Researcher: The target is a four helix bundle protein from Candidatus Wildermuthbacteria.

Target sequence: MNLNRWKTFTKSQQLLMIGSEIMRANVWQRKDDEKFLGALERGMHLIKLCQLDEKWQNAKAMLAGLQEEFQKFSTKSRVDDTSVLYRAL

Starting nanobody, numbered sequentially: QVQLVESGGGLVRTGGSLRLSCAASGSSLRSYRIKWYRQAPGLQREWIATIYLIGGTQYASSVEGRFTGSRENEETVYLYLNNLEPEDTAVYYCEVTSLATLESYWGQGTQVTVSS

Predicted starting complex, target first:
């Protein structure tokens, strides 16, 4: 997903796509590490694209916090249920 | 486009350590997945490590517990090789894959030689 294509989606569509990667991470957590990390990686990429999209100019702190939580799950410094990431959306 | 240079290889004795680096010239690797491969003489290239965009890592069973990949800045990724064995003798390559384009780029490789 490149930035130019990402900008063509609405904020609601962008949130659904991030949420889908969180759901995939939740399914694979402690079951398949490659699929788990792959989902978090794709979700992180979309979060970084949101940080470059003007539609999110008033949500920078939320996006930075969400990025930080994704990193904690990926390095396993946080091991609780990844469904908590939905609450940040 | 990304220009990559691997470095840090050399001759080391069994039980020794090395730090390999994969550096992007004038480019950020923030949005890139990093993989490390090695190729011993007469063998096929072998995947040994993945360093995900977000810092998670996976290793081949042959190197797990001995090798550690990390991102220490936006332009350079490292692979720490510990408790080296003669079977680790190979040319080591990094591959970077853009999550935006899905295009991959390779370095030229760095030689690691482990003497008994």
């Amino acid at each position: 997903m490149n930035l130019n294509r990402w900008k063509t989606f609405t904020k609601s569509q962008q949130l659904l796509m991030i949420g889908s990667e969180i759901m995939r991470a939740n399914v694979w957590q402690r079951k398949d590490d490659e699929k788990f990390l792959g989902a978090l990686e794709r979700g992180m990429h979309l979060i970084k694209l949101c940080q470059l999209d003007e539609k999110w100019q008033n949500a920078k702190a939320m996006l930075a916090g969400l990025q930080e939580e994704f990193q904690k799950f990926s390095t396993k410094s946080r091991v609780d249920d990844t469904s908590v990431l939905y609450r940040a959306l | 486009q990304v220009q990559l240079v691997e470095s840090g290889g050399g001759l080391v004795r069994t039980g020794g350590s090395l730090r390999l680096s994969c550096a992007a010239s004038g480019s950020s690797l923030r949005s890139y997945r990093i993989k490390w491969y090695r190729q011993a003489p007469g063998l096929q290239r072998e995947w040994i490590a993945t360093i995900y965009l977000i810092g998670g890592t996976q290793y081949a069973s042959s190197v797990e517990g001995r090798f550690t990949g990390s991102r220490e800045n936006e332009e350079t990724v490292y692979l720490y090789l510990n408790n080296l064995e003669p079977e680790d003798t190979a040319v080591y390559y990094c591959e970077v894959t853009s999550l935006a384009t899905l295009e991959s780029y390779w370095g030229q490789g760095t030689q690691v030689t482990v003497s008994s």

Every structure and binding outcome discussed here is computed, not measured.

The first mutant is I54V, in the nanobody's CDR2. The starting design has no reliable pose, so I54's contacts are unknown. Is the mutant tighter or looser?

Modeller: Far tighter, by prediction, and it becomes the template. V54 nestles against target L40, E41, M44, F70 and S74, and its backbone hydrogen-bonds to S74. Valine is one carbon smaller, which may suit a cramped, mostly hydrophobic pocket.

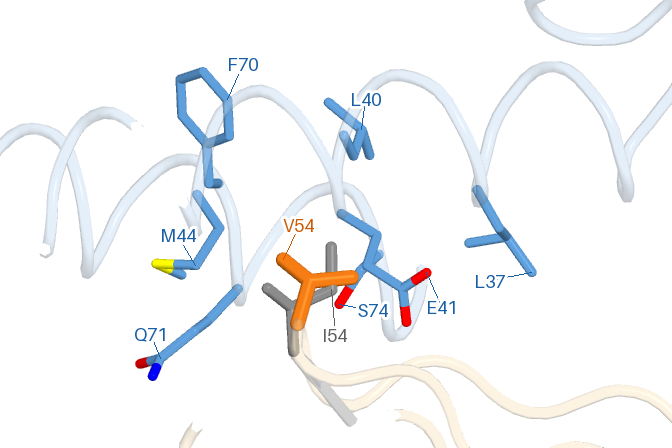
I54V near target L40, M44, F70 and S74, with the old side chain gray, the new one orange and target residues blue. The close-ups each come from a single predicted structure, whose polar contacts are dashed; the discussion ignores those that don't recur across predictions.

Researcher: Y52K+V54Y replaces that valine and a CDR2 tyrosine resting on target L37 and E41. How would it fare?

Modeller: Likely far worse than the template, with no dependable pose. Lost aromatic packing or an overfilled pocket could each be responsible.

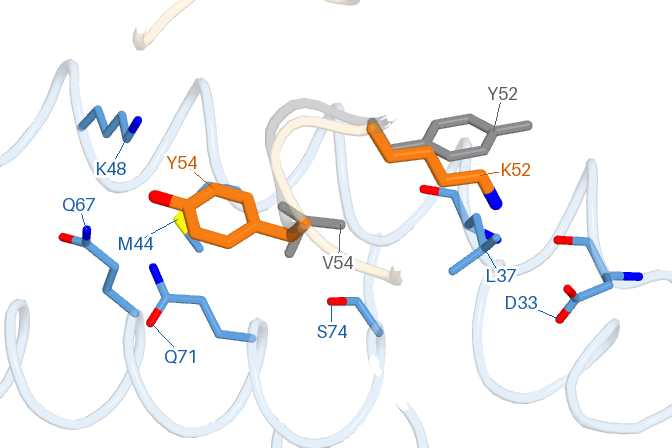
Y52K+V54Y laid onto the template's pose, near target L37, M44 and S74.

Researcher: Y52F+G56D removes that tyrosine's hydroxyl and replaces a glycine whose backbone hydrogen-bonds to target S74. Is it stronger?

Modeller: No, it is predicted to be much weaker and cannot be placed confidently. Aspartate may crowd the glycine's site, but the missing hydroxyl could also matter.

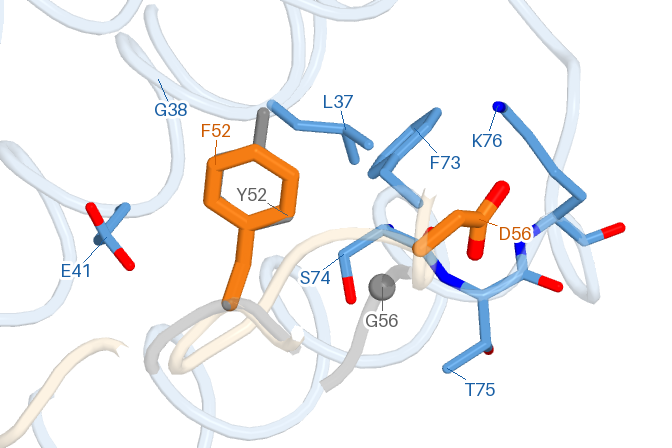
Y52F+G56D laid onto the template's pose, near target L37, E41 and S74.

Researcher: In CDR1, R33 lies against target E41 and forms a salt bridge with it. How does binding shift with R33K?

Modeller: Sharply downward in the prediction, leaving no reliable pose. Lysine keeps the charge, so arginine's reach and flat, hydrogen-bonding tip probably matter.

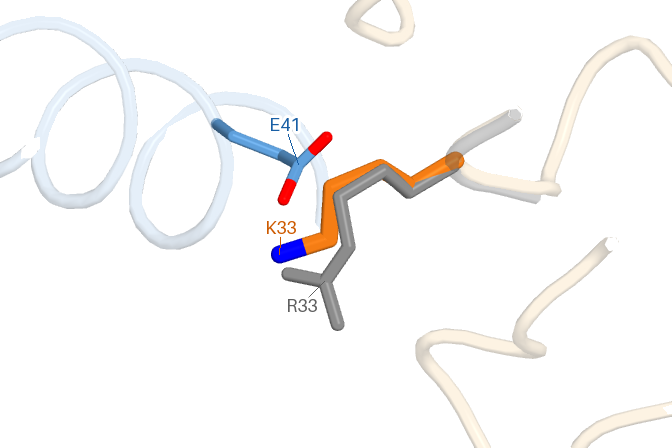
R33K laid onto the template's pose, beside target E41.

Researcher: S31, also in CDR1, makes no consistent target contact. Does S31D keep, gain or lose binding?

Modeller: It likely keeps about the same binding, so the template stays. D31 forms a salt bridge with target K48, but the cost of shedding water may offset that attraction.

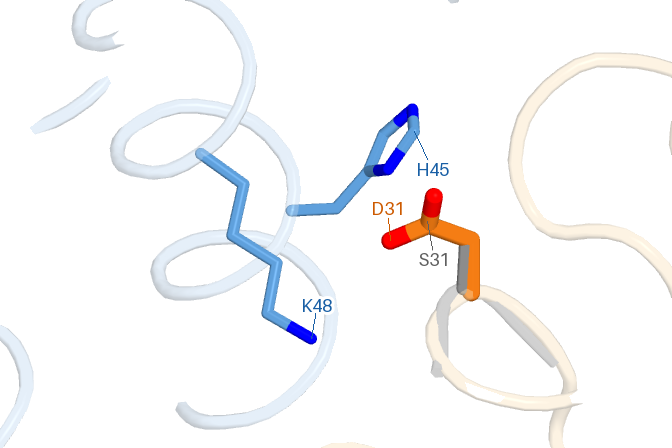
S31D near target H45 and K48.

Researcher: In CDR3, L99 touches target E41 and H45 and makes a backbone-to-backbone hydrogen bond with target M1. Is L99F tighter or looser?

Modeller: Much looser, as modelled, with no trustworthy pose. A rigid ring may not fit against the helix where leucine does.

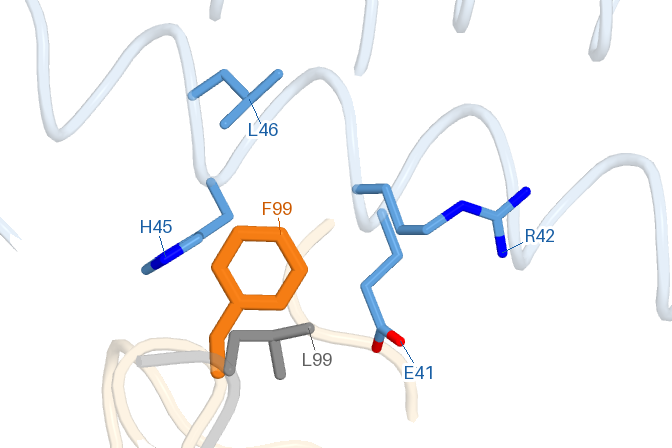
L99F laid onto the template's pose, near target E41 and H45.

Researcher: Next is R30D+L102D. R30 in CDR1 hydrogen-bonds through its backbone to target K48, with their positive charges close together. L102 in CDR3 has no lasting contact. How would this fare?

Modeller: Likely better, and both substitutions enter the template. D30 keeps the backbone bond, while D102 still makes no lasting contact. Relieving repulsion with K48 is a plausible reason, though neither substitution appears alone.

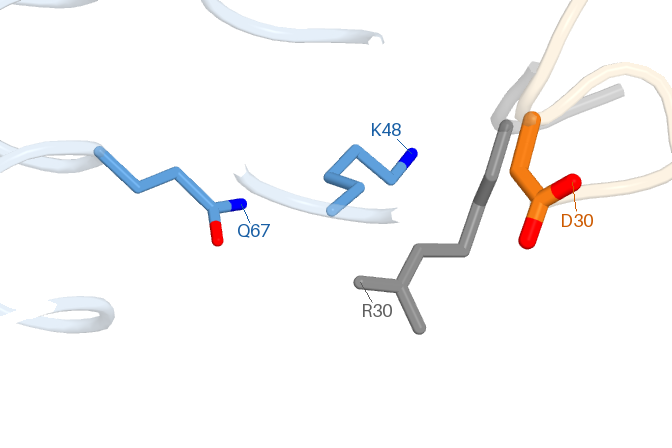
R30D near target K48 and Q67.

Researcher: L99K+A100Y changes that CDR3 leucine and its neighbour, which touches target N2 and pairs its backbone with target M1 and N2. Is it stronger?

Modeller: No, it is computed to be far weaker, without a settled pose. The new charge or the added bulk might disrupt pairing with the target's N-terminus.

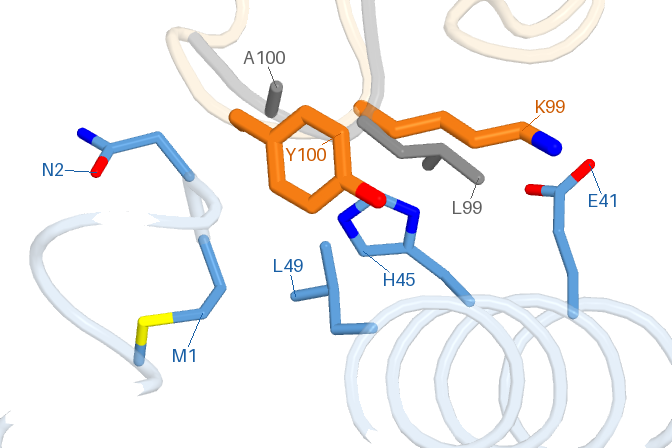
L99K+A100Y laid onto the template's pose, near target M1, N2 and H45.

Researcher: V54H+G55M replaces the pocket valine and a glycine that only grazes target S74 and T75. How does binding shift?

Modeller: Downward, by prediction. H54 contacts target M44 and K48 and makes a backbone bond to Q71, while M55 takes over L37, L40, E41 and S74. Binder K35 gains a salt bridge with target E34, but binder D30 and G56 lose their backbone bonds and Q58 leaves E34. The loop seems to reseat less favorably.

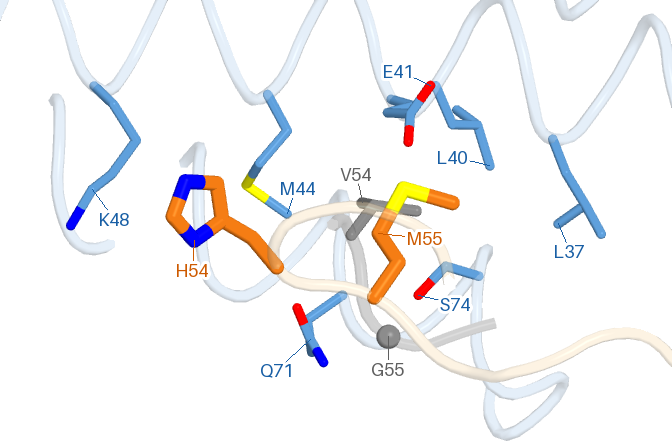
V54H+G55M near target L40, M44, K48 and S74.

Researcher: L53 in CDR2 leans on target E41 and H45, with a backbone hydrogen bond to E41. Does L53A keep, gain or lose binding?

Modeller: It likely gains, and becomes the template. A53 retains the bond and the packing with E41 but no longer reaches H45. The contacts alone don't explain the gain, though less bulk may help the loop settle.

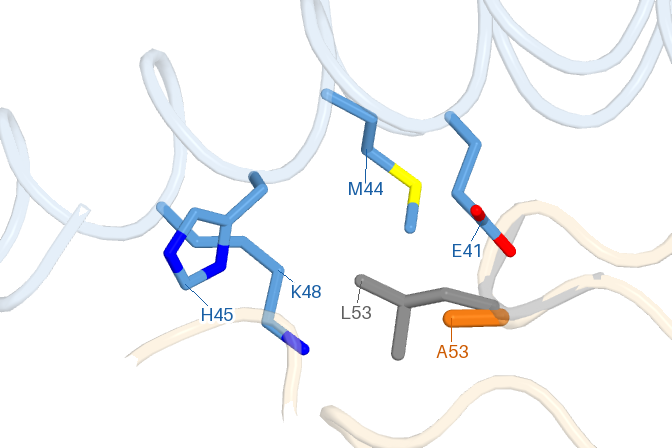
L53A near target E41, M44 and H45.

Researcher: Y52G alone removes the side chain covering target L37 and E41. Tighter or looser?

Modeller: Far looser in the prediction, and no clear pose emerges. Glycine offers no packing surface and may make the loop too flexible.

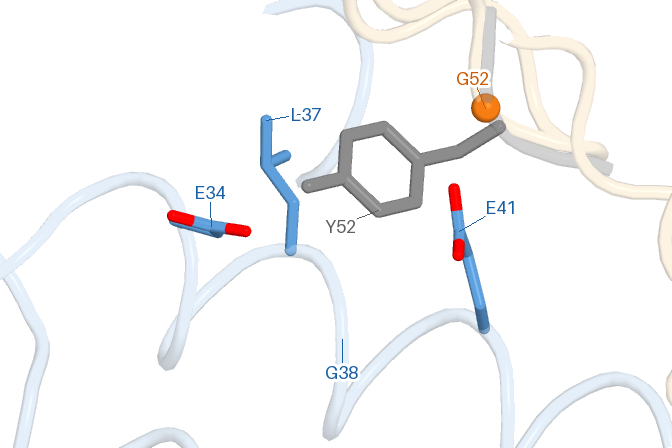
Y52G near target L37, G38 and E41.

Researcher: How would V54M fare, with a flexible chain replacing valine in the pocket by target L40, M44 and F70?

Modeller: Likely far worse. M54 still touches target L40, E41, M44 and S74, but loses F70 and the backbone bond to S74. Being hydrophobic is apparently not enough without the compact shape.

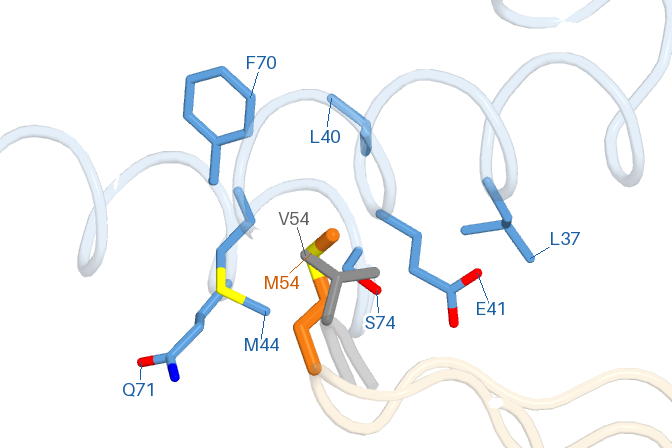
V54M near target L40, M44, F70 and S74.

Researcher: G56F puts a ring on the glycine that hydrogen-bonds to target S74. Is it stronger?

Modeller: No, it is expected to be much weaker. F56 contacts target L37, S74, T75 and K76, but the hydrogen bond disappears. Binder V54 gains a backbone bond to target Q71 yet loses L40 and F70, and binder Q58 leaves E34. The ring probably levers valine out of its pocket.

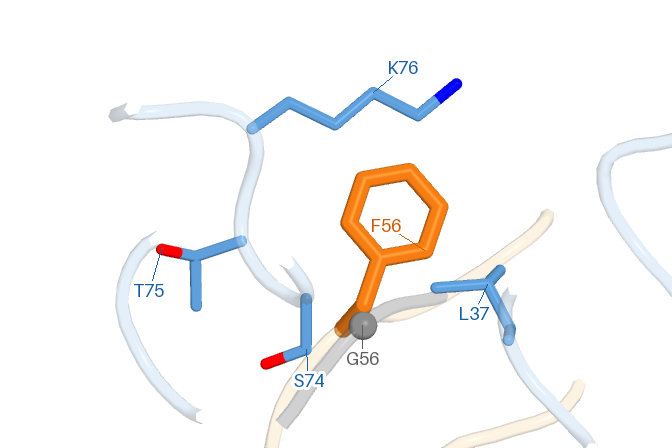
G56F near target L37, S74, T75 and K76.

Researcher: V54I restores the original isoleucine in that pocket, now in the current template. How does binding shift?

Modeller: Steeply downward, as computed. I54 keeps all of valine's contacts and adds target Q71, but binder G56 loses its bond to S74. The extra carbon may nudge the loop out of position.

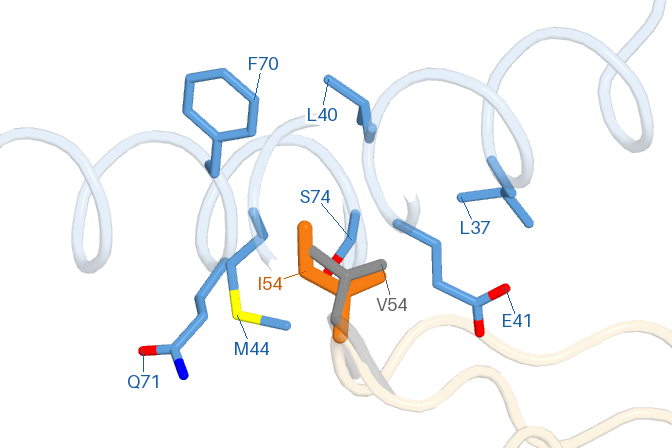
V54I near target L40, F70, Q71 and S74.

Researcher: V54F+G56Y makes the pocket valine and that glycine aromatic, and both normally bond to target S74. Does it keep, gain or lose binding?

Modeller: It likely loses a great deal. F54 touches target L37, E41, M44 and S74 but misses L40 and F70, while Y56 meets L37, T75 and K76. Both backbone bonds to S74 vanish. Binder K35 gains a salt bridge with target E34, and binder Q58 leaves L37. Either ring could prevent close seating.

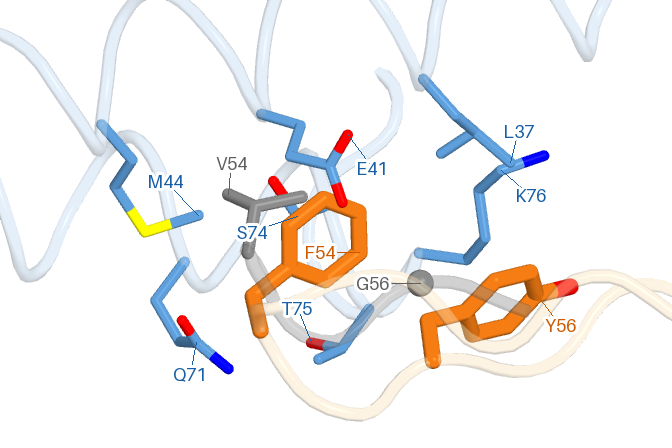
V54F+G56Y near target L37, M44, S74 and K76.

Researcher: Y52M puts a flexible hydrophobic chain where tyrosine covers target L37 and E41. Tighter or looser?

Modeller: Much looser, by prediction, with no convincing pose. Methionine probably cannot reproduce tyrosine's broad, flat face.

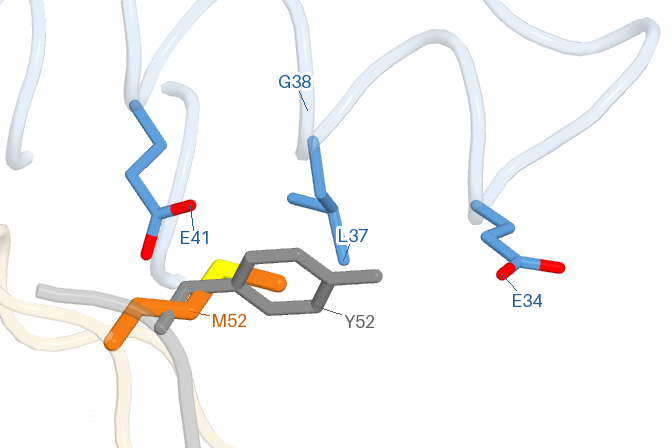
Y52M near target L37, G38 and E41.

Researcher: Which design is best overall?

Modeller: The one carrying R30D+L53A+I54V+L102D. It is predicted to bind far better than the start, with a confidently modelled interface.

Its sequence: QVQLVESGGGLVRTGGSLRLSCAASGSSLDSYRIKWYRQAPGLQREWIATIYAVGGTQYASSVEGRFTGSRENEETVYLYLNNLEPEDTAVYYCEVTSLATDESYWGQGTQVTVSS

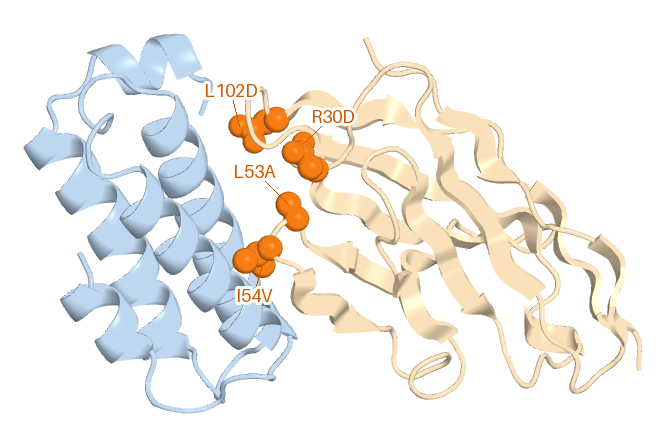
The final complex, with the target pale blue, the binder pale orange and side chains differing from the start as orange spheres.

Researcher: What does this target want from a binder?

Modeller: The predictions favor a compact CDR2. Valine at binder position 54 fits among target L40, M44 and F70, and it joins glycine 56 in making backbone bonds to S74. Binder Q58 adds packing on target E34 and L37.

Target E41 is a hub. It favors arginine at binder position 33 for a salt bridge, tyrosine at 52 for packing, and alanine over leucine at 53, where the backbone supplies the hydrogen bond. Whether the tyrosine's hydroxyl matters remains unresolved.

In CDR3, L99 and A100 pair their backbones with the target's N-terminus, and leucine is favored over phenylalanine at 99. Near target K48, an acidic or polar partner looks suitable: in the final model, binder D30 forms a salt bridge with it and S31 a hydrogen bond.

The predictions argue against enlarging positions 54 or 56, giving up the ring at 52, or treating lysine as equivalent to arginine at 33. Extra contacts appear to be a poor trade when they cost the backbone bonds to target S74.